# Nanobody substitutions against a molybdopterin synthase sulfur carrier subunit

## The starting design

The target is the molybdopterin synthase sulfur carrier subunit of an unclassified member of the Euryarchaeota, possibly one domain of it. The binder is a 113-residue nanobody. Structures and binding effects here are model predictions, and experiments might show otherwise.

Target sequence: MRVTVRLMGPYKRAAGIDGDVALDVREPTLGGVLEALAERFPEAGRKLRRSRGKIDPAVWVVLNDAVLRGATPAHAVKDGDRIAFVPIVGGGLR

Starting nanobody: QVQLQESGGGLVQAGGSLRLSCAASGNISSTDDMGWYRQAPGKEREFVAAILRGNVTIYADSVKGRFTISRDNAKNTVYLQMNSLKPEDTAVYYCASNFGDYWGQGTQVTVSS

Computed backbone of the complex, before any changes:
Amino acid sequence: MRVTVRLMGPYKRAAGIDGDVALDVREPTLGGVLEALAERFPEAGRKLRRSRGKIDPAVWVVLNDAVLRGATPAHAVKDGDRIAFVPIVGGGLR
Amino acid sequence: QVQLQESGGGLVQAGGSLRLSCAASGNISSTDDMGWYRQAPGKEREFVAAILRGNVTIYADSVKGRFTISRDNAKNTVYLQMNSLKPEDTAVYYCASNFGDYWGQGTQVTVSS
């Protein structure tokens, strides 16, 4: 299945992209999206995940313009979904 | 030289309103992802609100329904309208571009009971 992902802030910089990215995803879950991201953009994928494949709690997931509270890798996604990974904790101090 | 300049902070009674402004200059465009953070004395900096490309807005639960982020791209300026202010909203408010690539110096908001 195919989804569109927006990377922001440190994840955008790590991937070296300037726009949304379309991904082919095997498993129809956020975990599958993160795996596809990590395959294409290893550094961005590493920054988005904690150990054991869990989503970094400093990241909010926005699915089709709606914030998902408590998003987990098991959360379902569908073909054509739009996902943004929003870093809610700013970078280091000034 | 890149700069973010916050303004509009001050002292206000509980239940009151303030509007913060963040003027961007240099290479920073208000059409980027822009956000507001705050830090109260003795606490960690916390996320308040962001406006993303495409004008998608997101808010911390503690301010949802009371605060509104917006921007005027002709003025290269981002705003935070703060209504129904509470003493717990007292903090230094910081504007940031691209989730912390650049920070302003902050503007103090103090809400008295």

Numbering is sequential along each chain and follows no antibody scheme. The nanobody's CDR2 lies across target Arg6, Met8, Asp65, Val67 and Val86, while CDR3 reaches target Met8, Arg13, Val86 and Pro87. The framework also contributes: binder Phe47 rests against target Trp60 and Ile88, binder Asp61 pairs with target Arg69, and binder Arg45 and Trp103 meet the target's C-terminal tail.

Each round modifies the incumbent, the best design so far, and is compared with it.

## Round 1: p.Arg53Glu

Binder Arg53, in CDR2, makes a backbone hydrogen bond to target Arg6 and sits near the like charge of target Lys12. With p.Arg53Glu, the binder likely ranks below the incumbent. The variant cannot be placed reliably, so it is unclear why a seemingly complementary charge does not help.

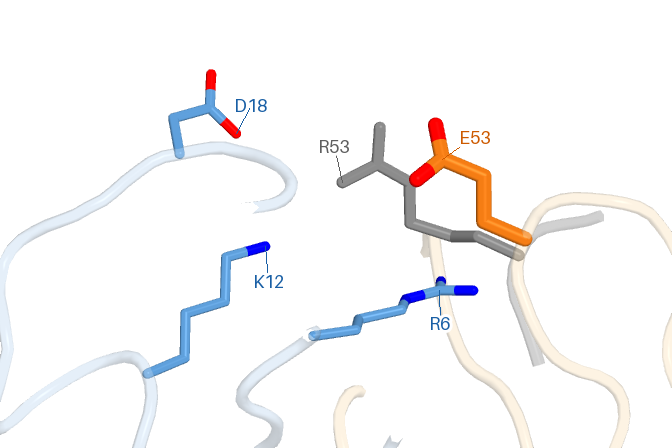
The p.Arg53Glu site with target Arg6, Lys12 and Asp18, showing the old side chain in gray, the new one in orange and target residues in blue. In every panel, a dashed line is a polar contact in that particular model; the text follows the consensus of the predictions, so the two can differ.

## Round 2: p.Phe99Tyr

Binder Phe99, in CDR3, lies against target Met8, Val86 and Pro87. The predicted effect of p.Phe99Tyr on binding is unfavorable. No dependable pose emerges, but this nonpolar patch may have neither room nor a partner for the added hydroxyl.

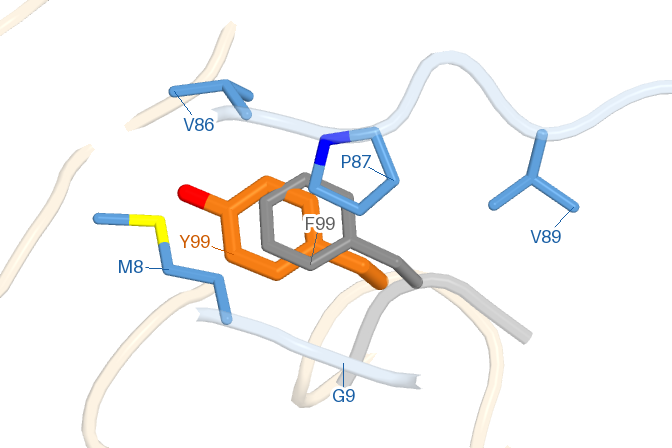
The p.Phe99Tyr site with target Met8, Val86 and Pro87.

## Round 3: p.Leu52Arg

Binder Leu52, in CDR2, makes a hydrophobic contact with target Met8. If the binder takes on p.Leu52Arg, its engagement with the target will likely be severely impaired. The pose is uncertain. Arginine plausibly spoils the fit against methionine and brings positive charge toward target Arg6.

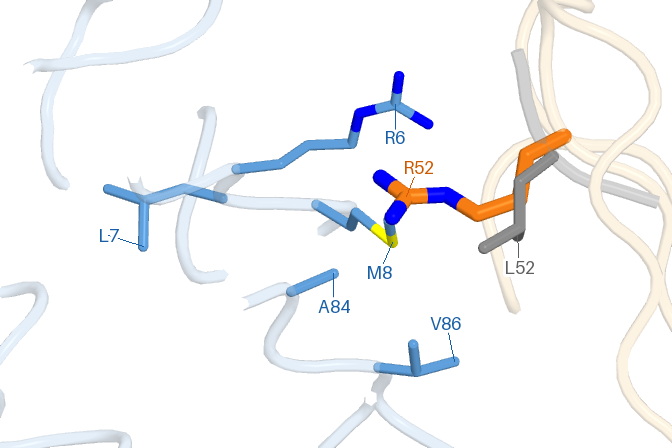
The p.Leu52Arg variant laid onto the earlier design's pose, with target Arg6, Met8 and Val86.

## Round 4: p.Arg53Tyr

An aromatic ring replaces binder Arg53, whose backbone bonds to target Arg6. With p.Arg53Tyr, the binder is expected to fall behind the incumbent. Its placement is again unresolved. Simply removing the positive charge near target Lys12 appears insufficient.

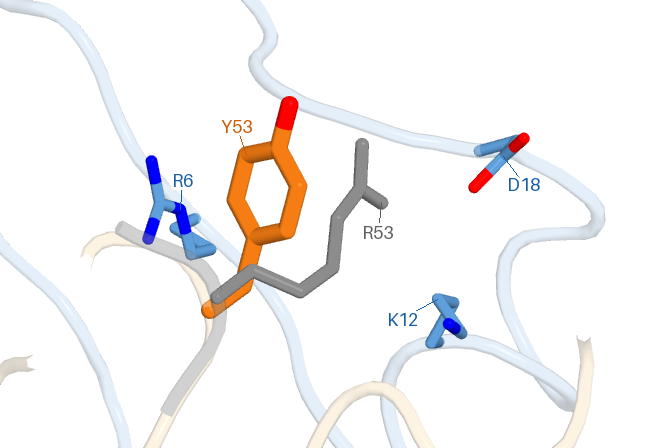
The p.Arg53Tyr site with target Arg6, Lys12 and Asp18.

## Round 5: p.Leu52Val/p.Phe99Trp

Binder Leu52 and Phe99 both touch target Met8; the first shrinks and the second grows. The pair's computed effect on binding is strongly unfavorable, and no reliable pose results. Valine may fall short of Met8 and tryptophan may crowd it, but their effects cannot be separated.

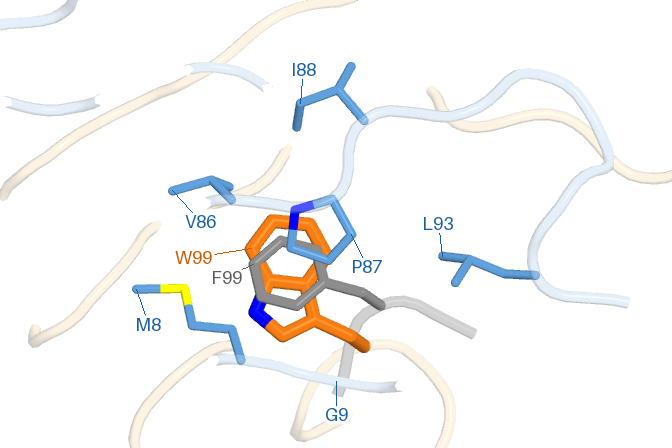
The p.Phe99Trp site with target Met8, Val86, Pro87 and Ile88.

## Round 6: p.Phe99Ile

A branched aliphatic chain replaces the binder's Phe99 ring against target Met8, Val86 and Pro87. With p.Phe99Ile, engagement will likely be preserved, and the incumbent stays.

The pose shifts, and Ile99 keeps Met8 and Pro87 but loses Val86. Binder Asp33 now meets target Arg6, while binder Tyr37 bonds to the target's Pro87 backbone and touches Leu93. These gains may offset the loss.

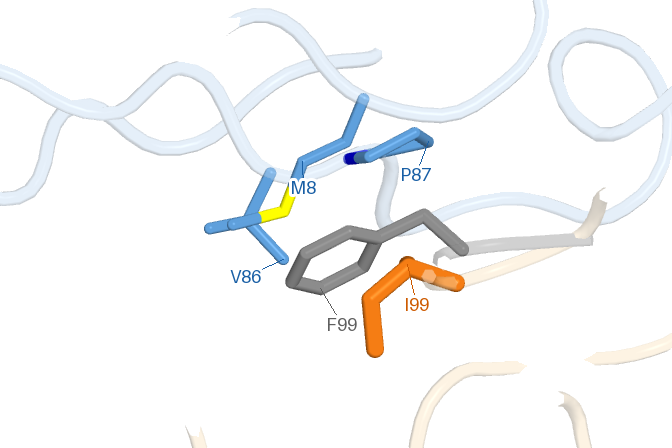
The p.Phe99Ile site with target Met8, Val86 and Pro87, with the old binder laid onto the new pose.

## Round 7: p.Asp33Asn

Binder Asp33, in CDR1, only grazes target Met8. With p.Asp33Asn, the binder likely ranks below the incumbent. There is no trustworthy pose to inspect, though the lost negative charge may have complemented nearby target Arg6.

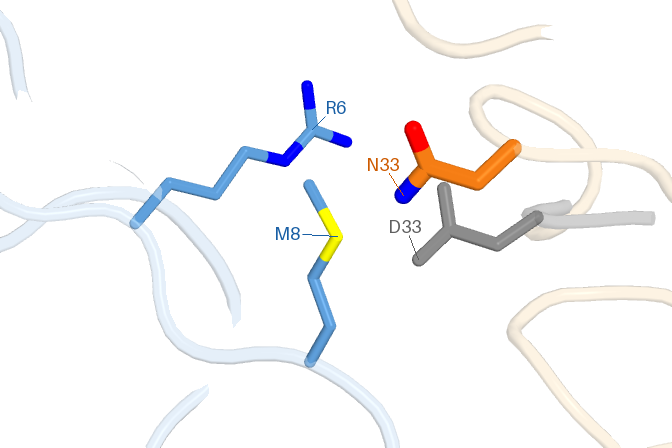
The p.Asp33Asn site with target Arg6 and Met8.

## Round 8: p.Gly100His

Binder Gly100, in CDR3, has no persistent target contact. The predicted effect of p.Gly100His is essentially null, so glycine stays. In a shifted pose, His100 bonds to the target's Pro87 backbone and leans on Val89, yet these contacts bring no evident advantage.

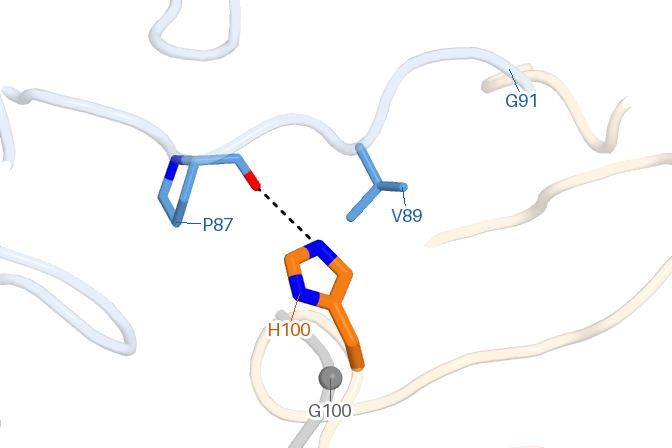
The p.Gly100His site with target Pro87, Val89 and Gly91.

## Round 9: p.Phe99Leu

Leucine replaces binder Phe99 on the patch of target Met8, Val86 and Pro87. If the binder takes on p.Phe99Leu, its engagement will likely be enhanced. This variant becomes the incumbent.

Leu99 keeps all those contacts, including the one isoleucine loses. Binder Asp33 settles against target Met8 and binder Tyr37 bonds to the target's Pro87 backbone, although binder Lys64 approaches the like charge of target Arg69. Leucine probably fills the patch while letting its neighbors seat more closely than an aromatic ring does.

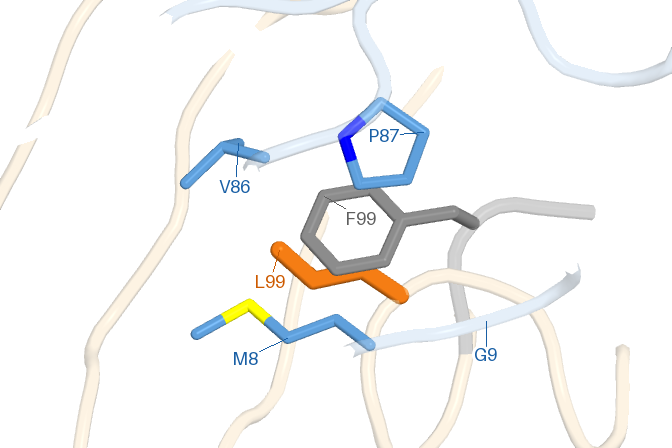
The p.Phe99Leu site with target Met8, Gly9, Val86 and Pro87.

## Round 10: p.Asp101Ile

In the incumbent, binder Asp101 of CDR3 forms salt bridges with target Lys12 and Arg13, on a helix. With p.Asp101Ile, the binder likely ranks above the incumbent, and the substitution is carried forward.

Ile101 nestles against target Gly9, Lys12 and Arg13, and binder Trp103 gains contact with target Leu93. Lysine and arginine have long nonpolar stems, and covering them may be worth more than salt bridges that compete with water.

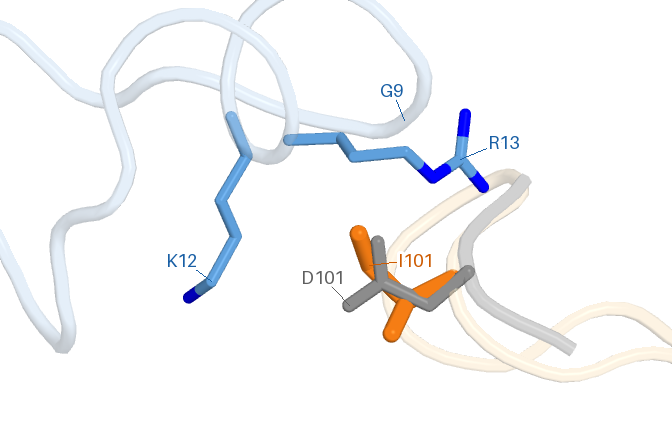
The p.Asp101Ile site with target Gly9, Lys12 and Arg13.

## Round 11: p.Gly54Thr

Binder Gly54, in CDR2, makes no lasting contact with the target. The modelled effect of p.Gly54Thr on binding is neutral, and the incumbent stands. Thr54 only brushes target Asp65, while binder Asn98 gains contact with target Lys12. Position 54 seems too peripheral to matter much.

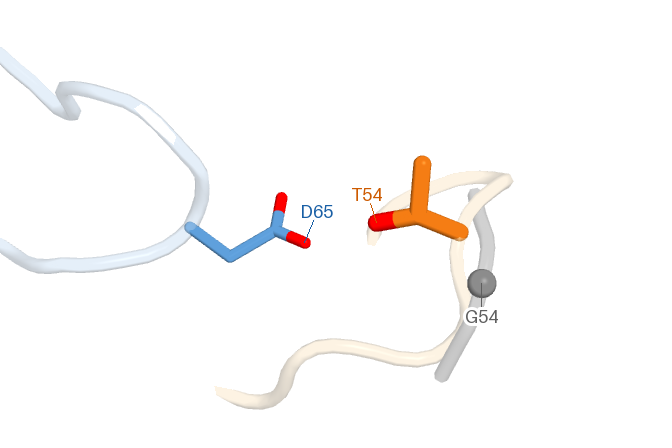
The p.Gly54Thr site with target Asp65.

## Round 12: p.Asp32Gly/p.Ile58Pro

Binder Asp32, in CDR1, has no stable contact, whereas binder Ile58, in CDR2, rests on target Trp60, Val62 and Val67. With both substitutions, engagement will likely be impaired.

Gly32 remains out of contact, and Pro58 merely skims Val67. Binder Tyr59 gains a backbone hydrogen bond to target Arg69, and binder Asn98 meets target Lys12. Lost hydrophobic coverage at 58 is a plausible cause, though neither change is tested alone.

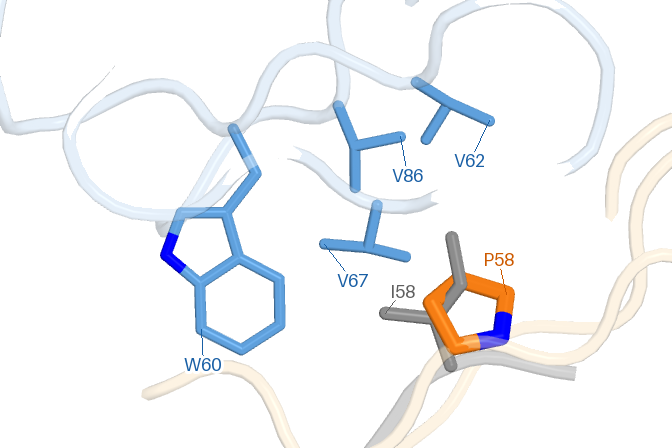
The p.Ile58Pro site with target Trp60, Val62, Val67 and Val86.

## Round 13: p.Arg53Gln/p.Gly54Thr

Binder Arg53 now lies against target Arg6, despite their like charges, and forms a salt bridge with target Asp20. Binder Gly54 has no regular partner. With p.Arg53Gln/p.Gly54Thr, the binder likely outranks the incumbent, and both substitutions are kept.

Gln53 stays against Arg6 and hydrogen bonds to it, giving up Asp20, while Thr54 hardly reaches target Asp65. Binder Asp33 and Asn98 gain contact with target Arg6 and Lys12, respectively. Since p.Gly54Thr alone is neutral, glutamine probably supplies the gain. It relieves repulsion without tyrosine's bulk or glutamate's charge, which might clash with target Asp20. Those two, however, were tried on the starting design.

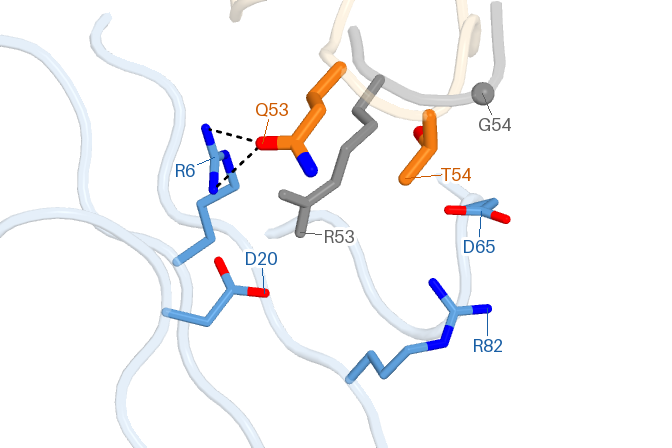
The p.Arg53Gln/p.Gly54Thr sites with target Arg6, Asp20, Asp65 and Arg82.

## Round 14: p.Tyr59His/p.Asn98Glu

Binder Tyr59, in CDR2, lightly touches target Trp60 and Arg69. Binder Asn98, in CDR3, shares a backbone hydrogen bond with target Gly9 and lies against target Lys12. The pair's predicted effect is about null, and neither is kept.

His59 remains marginal. Glu98 retains the backbone bond and forms a salt bridge with Lys12, perhaps an even trade for the earlier packing.

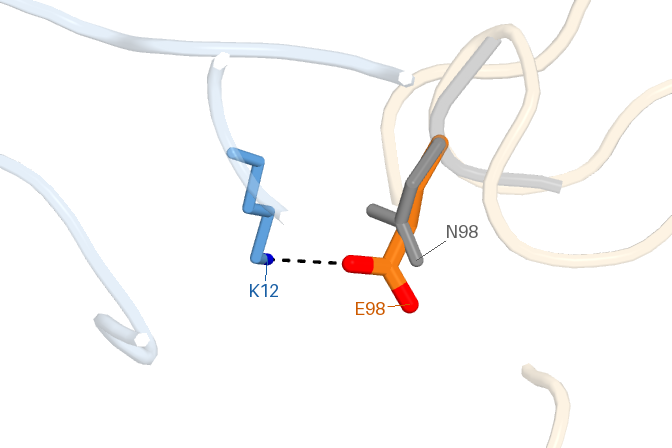
The p.Asn98Glu site with target Lys12.

## Round 15: p.Asp33Glu/p.Ile101Val

Binder Asp33 touches target Arg6 and Met8 and forms a salt bridge with Arg6. Binder Ile101 covers target Gly9, Lys12 and Arg13. If the binder takes on both substitutions, engagement will likely be weakened.

Glu33 keeps the salt bridge and Met8 but no longer packs against Arg6, and Val101 loses Arg13. Binder Asn98 loses its Lys12 contact, while binder Phe47 gains target Trp60. Either substitution could be loosening the fit.

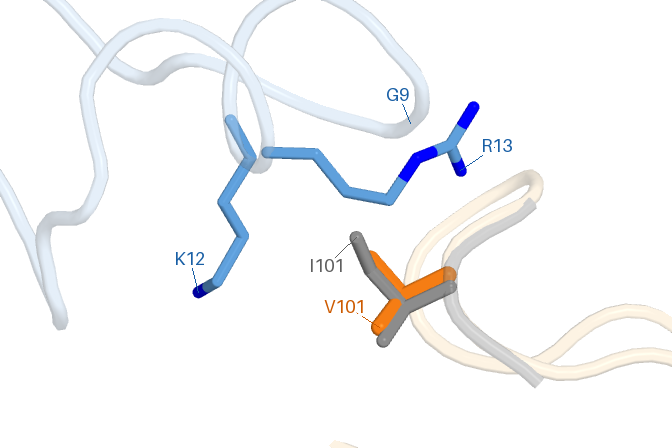
The p.Ile101Val site with target Gly9, Lys12 and Arg13.

## Round 16: p.Asn98Phe/p.Ile101Val

Binder Asn98 and Ile101 both contact target Gly9 and Lys12, and Ile101 also reaches Arg13. With p.Asn98Phe/p.Ile101Val, the binder likely ranks far below the incumbent. No credible pose is found. Valine also appears in the previous, milder decline, so phenylalanine may add crowding beside the helix, but neither is isolated.

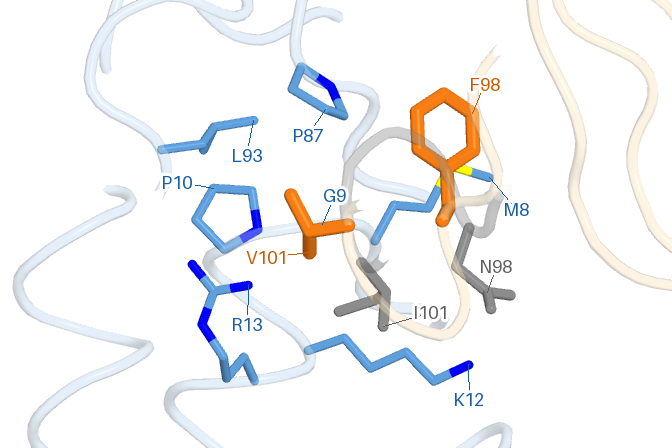
The p.Asn98Phe/p.Ile101Val sites with target Met8, Gly9, Pro10, Lys12 and Arg13.

## The best design and what the target favors

The best design comes from round 13 and carries p.Arg53Gln/p.Gly54Thr/p.Phe99Leu/p.Asp101Ile. It is predicted to bind far better than the starting design, with moderate confidence in the modelled interface.

Final nanobody: QVQLQESGGGLVQAGGSLRLSCAASGNISSTDDMGWYRQAPGKEREFVAAILQTNVTIYADSVKGRFTISRDNAKNTVYLQMNSLKPEDTAVYYCASNLGIYWGQGTQVTVSS

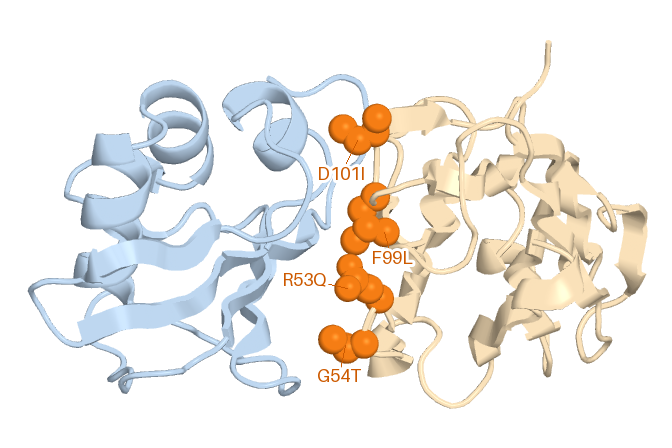
The final complex, with the target in pale blue, the binder in pale orange and side chains that differ from the start as orange spheres.

The predictions favor medium-sized aliphatic side chains at the core. Binder Leu99 covers target Met8, Val86 and Pro87, binder Leu52 also meets Met8, and binder Ile58 covers target Trp60 and Val67. At the target's Lys12 and Arg13, they prefer isoleucine to aspartate at binder position 101.

Around target Arg6, they favor neutral, hydrogen-bonding Gln53 on the binder, with binder Asp32 and Asp33 providing salt bridges. Backbone hydrogen bonds complete the modelled interface, linking binder Tyr37, Arg45, Phe47 and Asn98 to the main chain of target Pro87, Gly90, Ile88 and Gly9, respectively. Binder Asp61 pairs with target Arg69. Binder positions 54, 59 and 100 appear tolerant of the changes tried.

The predictions argue against arginine at binder position 52, glutamate or tyrosine at 53, asparagine at 33 and tyrosine at 99. Val52, Trp99, Gly32, Pro58, Glu33, Phe98 and Val101 are suspect only as members of unfavorable pairs. Overall, the predictions favor a close nonpolar fit over added bulk or extra salt bridges.